# Side-chain swaps in a nanobody modelled against a DUF1292 domain-containing protein

The starting design was a nanobody (VHH) of 112 residues, modelled with its framework and CDR3 against a DUF1292 domain-containing protein. All structures and binding outcomes described here were computed, and none was checked by experiment.

Target sequence: MDPFNIKTGFGEHEVTLTILPHENGYYKVIYFGGVLGAVRYENDTDLWEVVPPEEVEAGDLPLYQDDLSGDRLKIVLDEETVDEIGEEIEQMINQK

Starting nanobody: EVQLVESGGGLVQAGGSLRLSCVASGIDIDDHQMAWYRQPPGNERDWVATIFGDDPDYADSVKGRFTVSRDNAKNTLYLQMNSLEPEDTATYYCWDFNEPIWGQGTLVTVSS

Backbone model:
């Protein structure tokens, strides 16, 4: 599966995230070239959830490092953010 | 066999310029999302720039000084580095998000 970009809102801001699909069925979330984490649709809960870090292979790309200048929007994979990311992923997967 | 081979690194004085190349073989990088990362001595690998289609994006520390581009006919990704600073000293790696592999890297040393 090819990577793709999504745009998602955080308050009055919009950011672009790069989504890297993994063959194990989760999606790595890349922000400015670093791994914020991964998300997966969970059939048991019918929700998009954060993949536990121990299940995510973290060796190939660096982890995301906060911007020292403070100008870049800080992104945290909380429940609301993961829901929005999941919706954007679903829209991209279902495009024809 | 899939390979990415970086070249063009070297020793350069601050304020100078270099152009790095990353030649791909065993894959076709047309339409791939490609990136440059760098690893300063004794530090972790940092993101430098990404190109997706015609849409480049850059780390804040290099924006305005570095330009990522590609030549699909040559199956090659480039990084033009201008106004180099000693803090740019690192081994530079290219990365293919569509075929997750690392190249061997090319060393850039910027002297003051």
């Amino acid at each position: 599966m090819d990577p793709f970009n999504i745009k998602t809102g955080f308050g009055e801001h919009e950011v672009t995230l790069t989504i890297l699909p993994h063959e194990n069925g989760y999606y790595k979330v890349i922000y400015f070239g670093g791994v914020l984490g991964a998300v997966r649709y969970e059939n048991d809960t019918d929700l998009w959830e954060v993949v536990p870090p121990e299940e995510v292979e973290a060796g190939d790309l660096p982890l995301y490092q906060d911007d020292l200048s403070g100008d870049r929007l800080k992104i945290v994979l909380d429940e609301e953010t993961v829901d929005e990311i999941g919706e954007e992923i679903e829209q991209m997967i279902n495009q024809k | 066999e899939v390979q990415l081979v970086e070249s063009g690194g070297g020793l350069v004085q601050a304020g100078g310029s270099l152009r790095l190349s990353c030649v791909a073989s065993g894959i076709d990088i047309d339409d791939h999302q490609m990136a440059w990362y760098r690893q300063p001595p004794g530090n972790e690998r940092d993101w430098v720039a990404t190109i997706f289609g015609d849409d480049p994006d850059y780390a804040d520390s290099v924006k305005g000084r570095f330009t990522v581009s590609r030549d699909n006919a040559k199956n090659t990704l480039y990084l033009q580095m201008n106004s180099l600073e000693p803090e740019d000293t690192a081994t530079y790696y290219c990365w293919d998000f569509n075929e997750p592999i690392w190249g061997q890297g090319t060393l850039v040393t910027v002297s003051s």

Residues are numbered sequentially along each chain, not by an antibody convention. Nanobody framework residue Y37 hydrogen-bonded to the backbone of target G33 and lay against target G33, L61 and P62, while framework W47 covered target F32 and G33. The nanobody's W95 (CDR3) and W102 (framework) rested on the target loop at D60 and L61. Its F97 (CDR3) met target P3 and L61, and its F52 (CDR2) met target N5. The nanobody's own D60 sat near the like charge of target D67.

Each step swapped nanobody residues in the parent sequence, meaning the best design up to that point, and was judged against it.

## Step 1. Q33L

Q33L, in CDR1, was predicted to improve binding. The glutamine had only grazed target P3, N5 and T18, whereas leucine settled against P3 and F4. A nonpolar side chain probably suited the proline and phenyl rings better than an amide did. Although nanobody F52 loosened its contact with target N5, L33 entered the parent sequence.

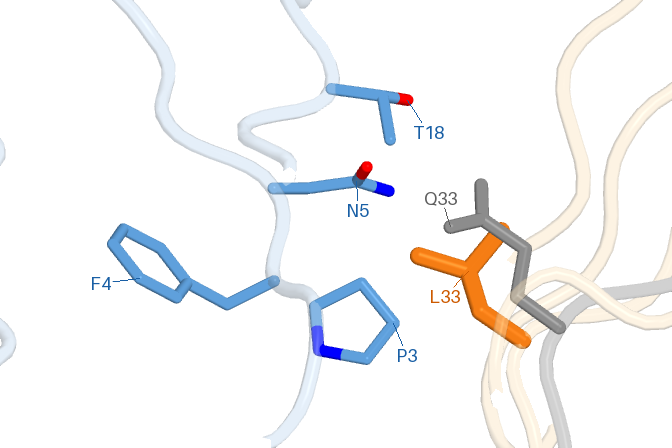
Q33L beside target P3, F4, N5 and T18, with the old side chain gray, the new one orange and target residues blue. Dashes in these pictures mark polar contacts in a single prediction; only those that persist from model to model count as bonds in the text.

## Step 2. F97V

F97V, in CDR3, was predicted to impair binding severely. The phenyl ring had lain against target P3 and L61, and with valine the complex could not be modelled reliably. Valine may have been unable to bridge those two loops. F97 stayed.

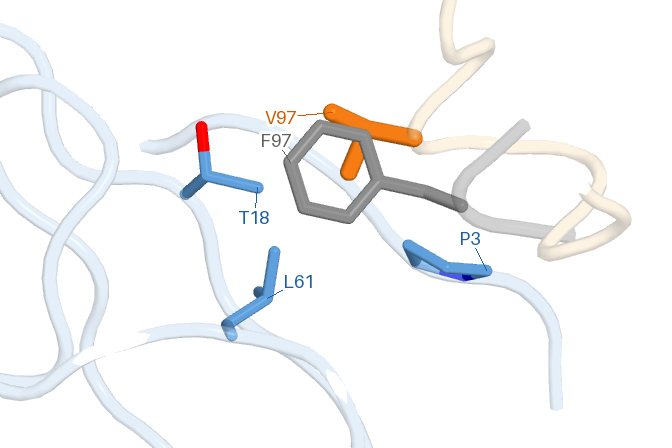
F97V with target P3, T18 and L61.

## Step 3. D55M + Y58D

The CDR2 pair D55M + Y58D left predicted binding essentially unchanged. D55 had brushed target K7, and methionine found no lasting partner. Position 58 only skimmed target F32, whether as tyrosine or aspartate. Little contact was at stake, and neither swap was kept.

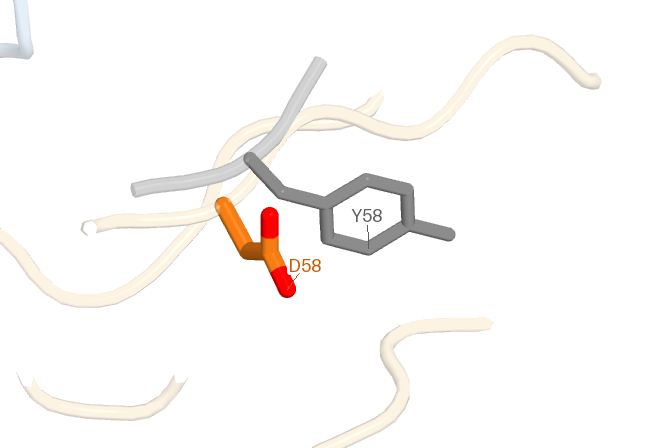
Y58D, with no target residue near enough to be drawn.

## Step 4. F52H + P56I

F52H + P56I, also in CDR2, was predicted to improve binding. Histidine grazed target N5 much as phenylalanine had, and neither proline nor isoleucine at 56 engaged the target steadily. The contacts therefore did not explain the gain, nor could it be assigned to either swap. Both joined the parent sequence.

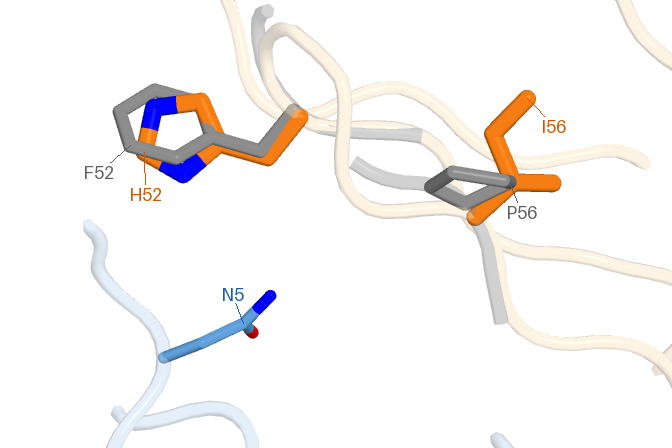
F52H + P56I with target N5.

## Step 5. L33V

A large impairment of binding was predicted for L33V. In the current parent sequence, leucine pressed against target F4 and T18, but valine made only glancing contact with P3, F4, N5 and T18. Being one carbon shorter, it probably fell short of this surface. The variant was dropped despite a new salt bridge between nanobody D55 and target K7.

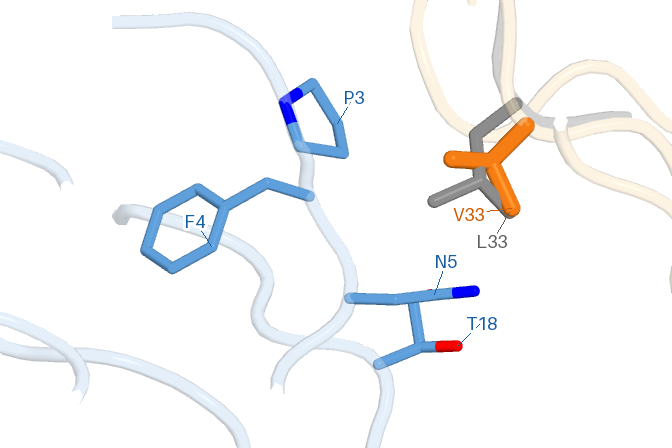
L33V with target P3, F4, N5 and T18.

## Step 6. L33Q

The reversion L33Q was predicted to impair binding. Leucine's packing on target F4 and T18 gave way to faint contact with N5 and T18, and nanobody F97 also lost hold of T18. Polar glutamine cost less than valine had, suggesting that reach mattered alongside nonpolar character. L33 was retained.

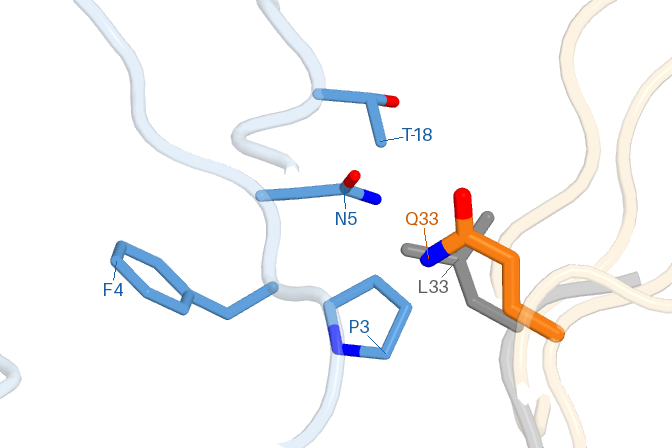
L33Q with target P3, F4, N5 and T18.

## Step 7. D57S

D57S, in CDR2, made no appreciable difference to predicted binding. The aspartate's faint contact with target T16 disappeared, while nanobody D55 gained a hydrogen bond to target N5 and a salt bridge with K7. These polar contacts brought no net benefit, and the swap was set aside.

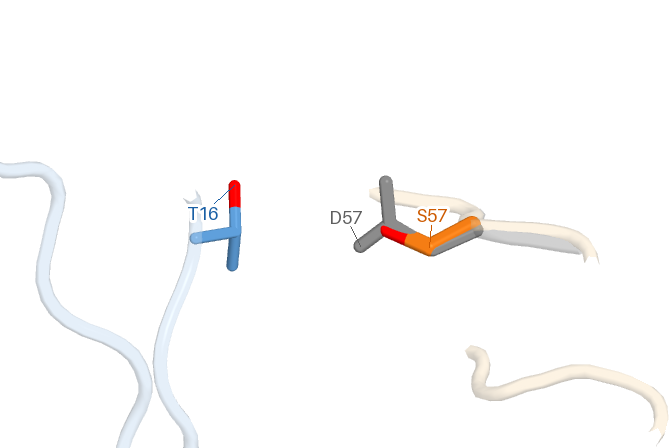
D57S with target T16.

## Step 8. D28T + P100E

D28T + P100E was predicted to improve binding greatly. Position 28, in CDR1, had no stable target contact before or after. In CDR3, P100 had likewise had none, but glutamate lay against target L20, and nanobody F97 gained contact with target I30. Glutamate's methylene groups can pack against leucine, so the gain may have come from wider coverage of the target's nonpolar strand residues. The swaps were not tested separately, and both were carried forward.

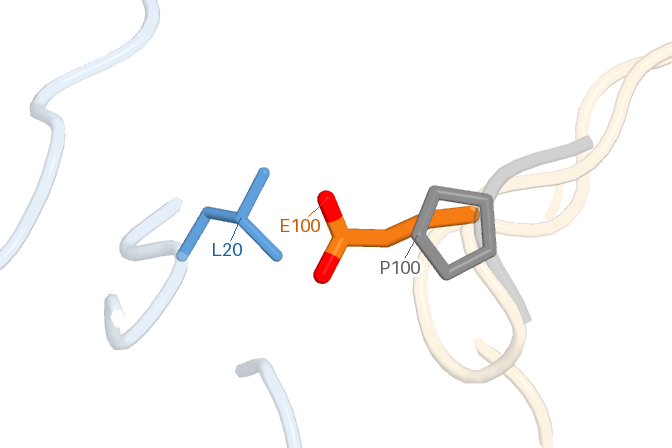
P100E with target L20.

## Step 9. D57E

Predicted binding held level with D57E. In the new parent sequence D57 rested on target T16, and the longer glutamate kept that contact while adding a hydrogen bond to T16 and a salt bridge with target K7. The cost of shedding water from these polar groups may have offset their pairing. D57 remained.

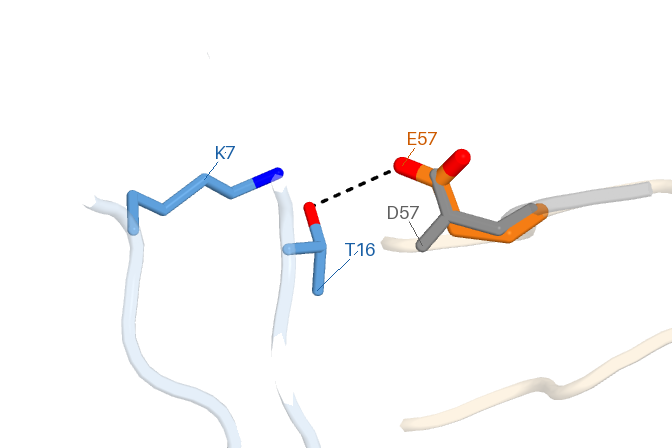
D57E with target K7 and T16.

## Step 10. L33Y + F97H

L33Y + F97H was predicted to impair binding sharply. L33 had covered target P3, F4 and T18, and F97 had spanned P3, T18, I30 and L61, but the variant had no trustworthy binding position. Tyrosine's bulk, histidine's polarity or both could have disturbed this largely nonpolar patch. The pair was rejected.

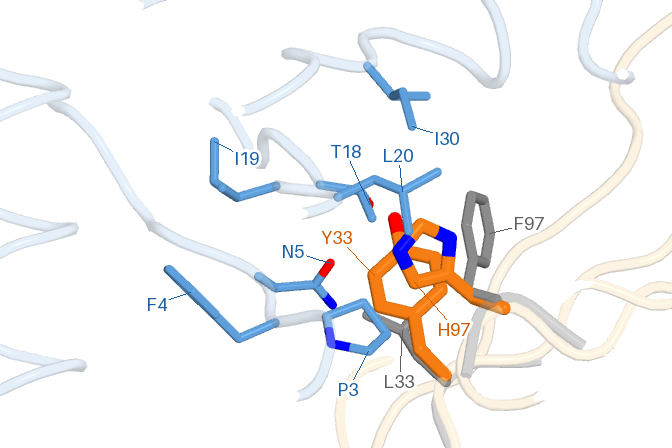
L33Y + F97H laid onto the earlier design's pose, with target P3, F4, N5, T18, I19, L20 and I30.

## Step 11. H52D + F97N

For H52D + F97N, the prediction was heavily impaired binding. No reliable complex emerged, so new contacts could not be read. H52 had only skimmed target N5, whereas F97 had packed broadly, making the small, polar asparagine the likelier cause, though it was not isolated. The parent sequence stood.

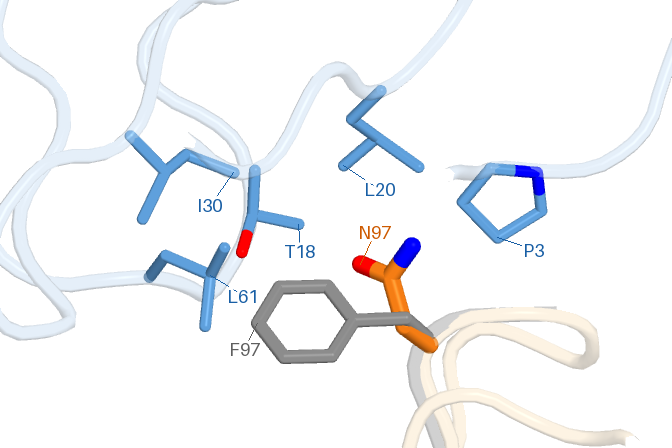
F97N laid onto the earlier design's pose, with target P3, T18, L20, I30 and L61.

## Step 12. D57H + F97S

D57H + F97S was predicted to impair binding. Histidine preserved the contact with target T16, but serine held only P3, giving up T18, I30 and L61. Elsewhere, nanobody H52 gained target F4, W95 traded target D60 for L20, and N98 and E100 lost target P3 and L20, respectively. This repacking may have softened the loss, which was milder than with valine, so side-chain size alone did not order the outcomes at 97. Neither swap was adopted.

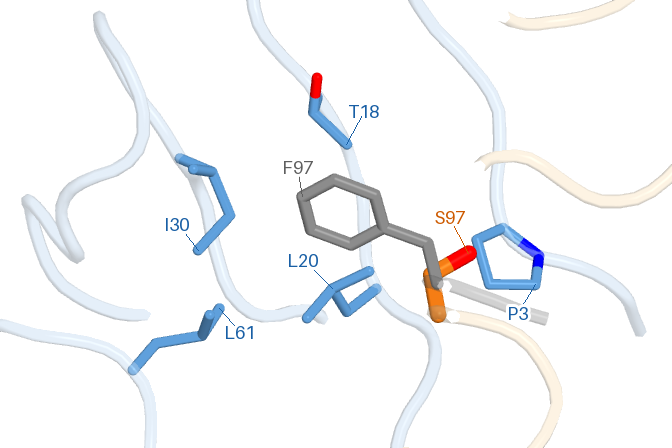
F97S with target P3, T18, L20, I30 and L61.

## Step 13. F97K + N98Y

The CDR3 pair F97K + N98Y was predicted to impair binding drastically. F97 and N98 had both rested on target P3, and the variant could not be placed with confidence. Lysine would bring a charge toward target I30 and L61, and tyrosine might crowd P3, but their effects could not be separated. Both were discarded.

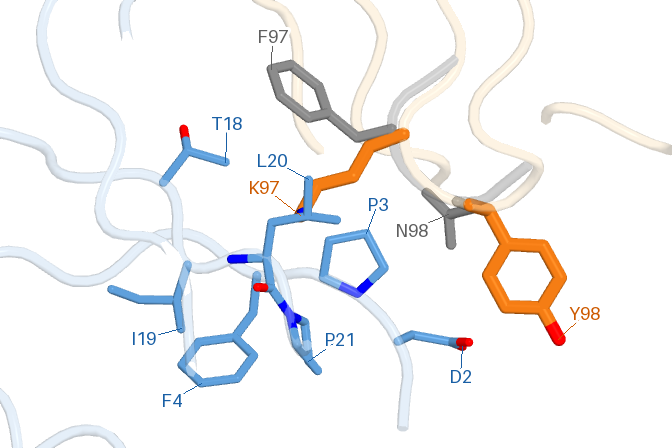
F97K + N98Y laid onto the earlier design's pose, with target D2, P3, F4, T18, I19, L20 and P21.

## Step 14. L33I + F97L

L33I + F97L was predicted to impair binding substantially. Isoleucine kept target P3 and F4, and leucine kept P3 and I30, but both lost T18. Position 97 also lost target L61, and nanobody E100 left target L20. Since both replacements were nonpolar, the patch appeared to require particular shapes as well. The pair was not kept.

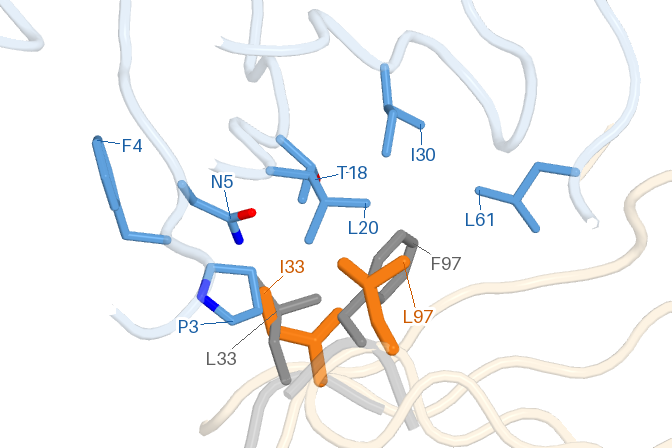
L33I + F97L with target P3, F4, N5, T18, L20, I30 and L61.

## Step 15. F97Y

With F97Y, predicted binding was about the same. Tyrosine retained target P3, T18 and L61, though not I30. Its six-membered ring evidently stood in for phenylalanine's, with no net advantage from the hydroxyl. The parent sequence kept F97.

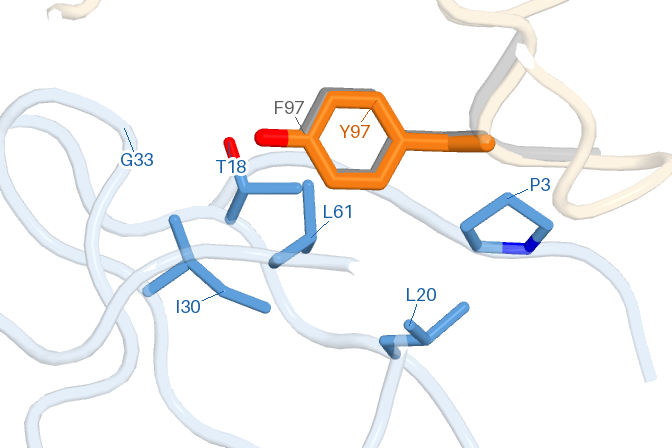
F97Y with target P3, T18, L20, I30, G33 and L61.

## Step 16. L33I + F97H

A steep impairment of binding was predicted for L33I + F97H. Isoleucine again held target P3 and F4 without T18. Histidine met target L20 in place of P3, T18, I30 and L61, the nanobody shifted on the target, and its E100 lost L20. The smaller, more polar ring seemed a poor stand-in for phenylalanine, although isoleucine may have shared the responsibility. Neither swap was retained.

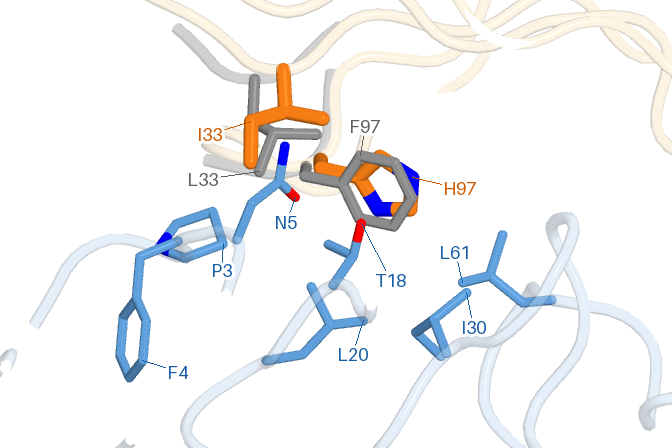
L33I + F97H with target P3, F4, N5, T18, L20, I30 and L61.

## Step 17. D30S

D30S, in CDR1, had no clear effect on predicted binding. Neither aspartate nor serine made steady contact with the target, consistent with a position outside the interface. The parent sequence was left unchanged.

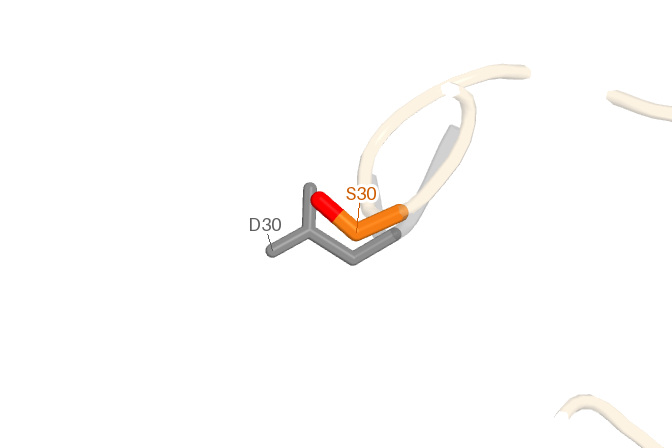
D30S, with no target residue close enough to be shown.

## The final design and the target's preferences

The best design came from step 8 and carried D28T + Q33L + F52H + P56I + P100E. Its interface was modelled with confidence, and it was predicted to bind far better than the start.

Final nanobody: EVQLVESGGGLVQAGGSLRLSCVASGITIDDHLMAWYRQPPGNERDWVATIHGDDIDYADSVKGRFTVSRDNAKNTLYLQMNSLEPEDTATYYCWDFNEEIWGQGTLVTVSS

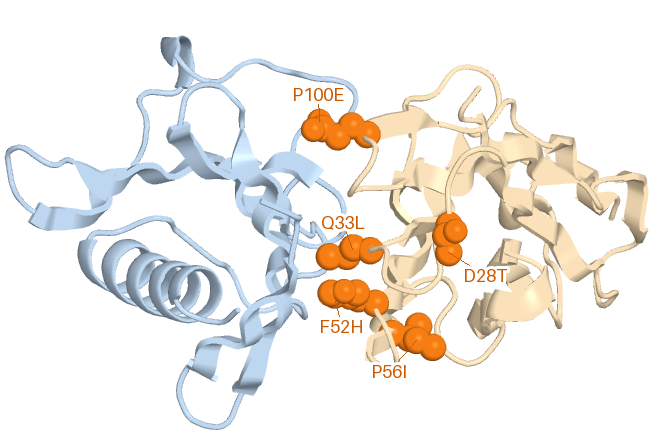
The whole final complex, with the target pale blue, the nanobody pale orange and side chains differing from the start as orange spheres.

The predictions favored close packing over the target's P3, F4, T18, I30 and L61. At nanobody position 33 this meant leucine, and at 97 a six-membered aromatic ring, either phenylalanine or tyrosine. N98 on target P3 and E100 on target L20 extended the interface, with E100 supported only as part of a pair. Nanobody Y37, W47, W95 and W102 supplied aromatic packing on the target loops at F32–G33 and D60–P62, but were never varied.

Polar contacts around target N5, K7 and T16 appeared to matter less: the final design paired its D55 with K7, yet variants that added salt bridges or hydrogen bonds there brought no predicted gain. The predictions argued against valine or glutamine at 33 and against giving up the six-membered ring at 97, even for another nonpolar side chain.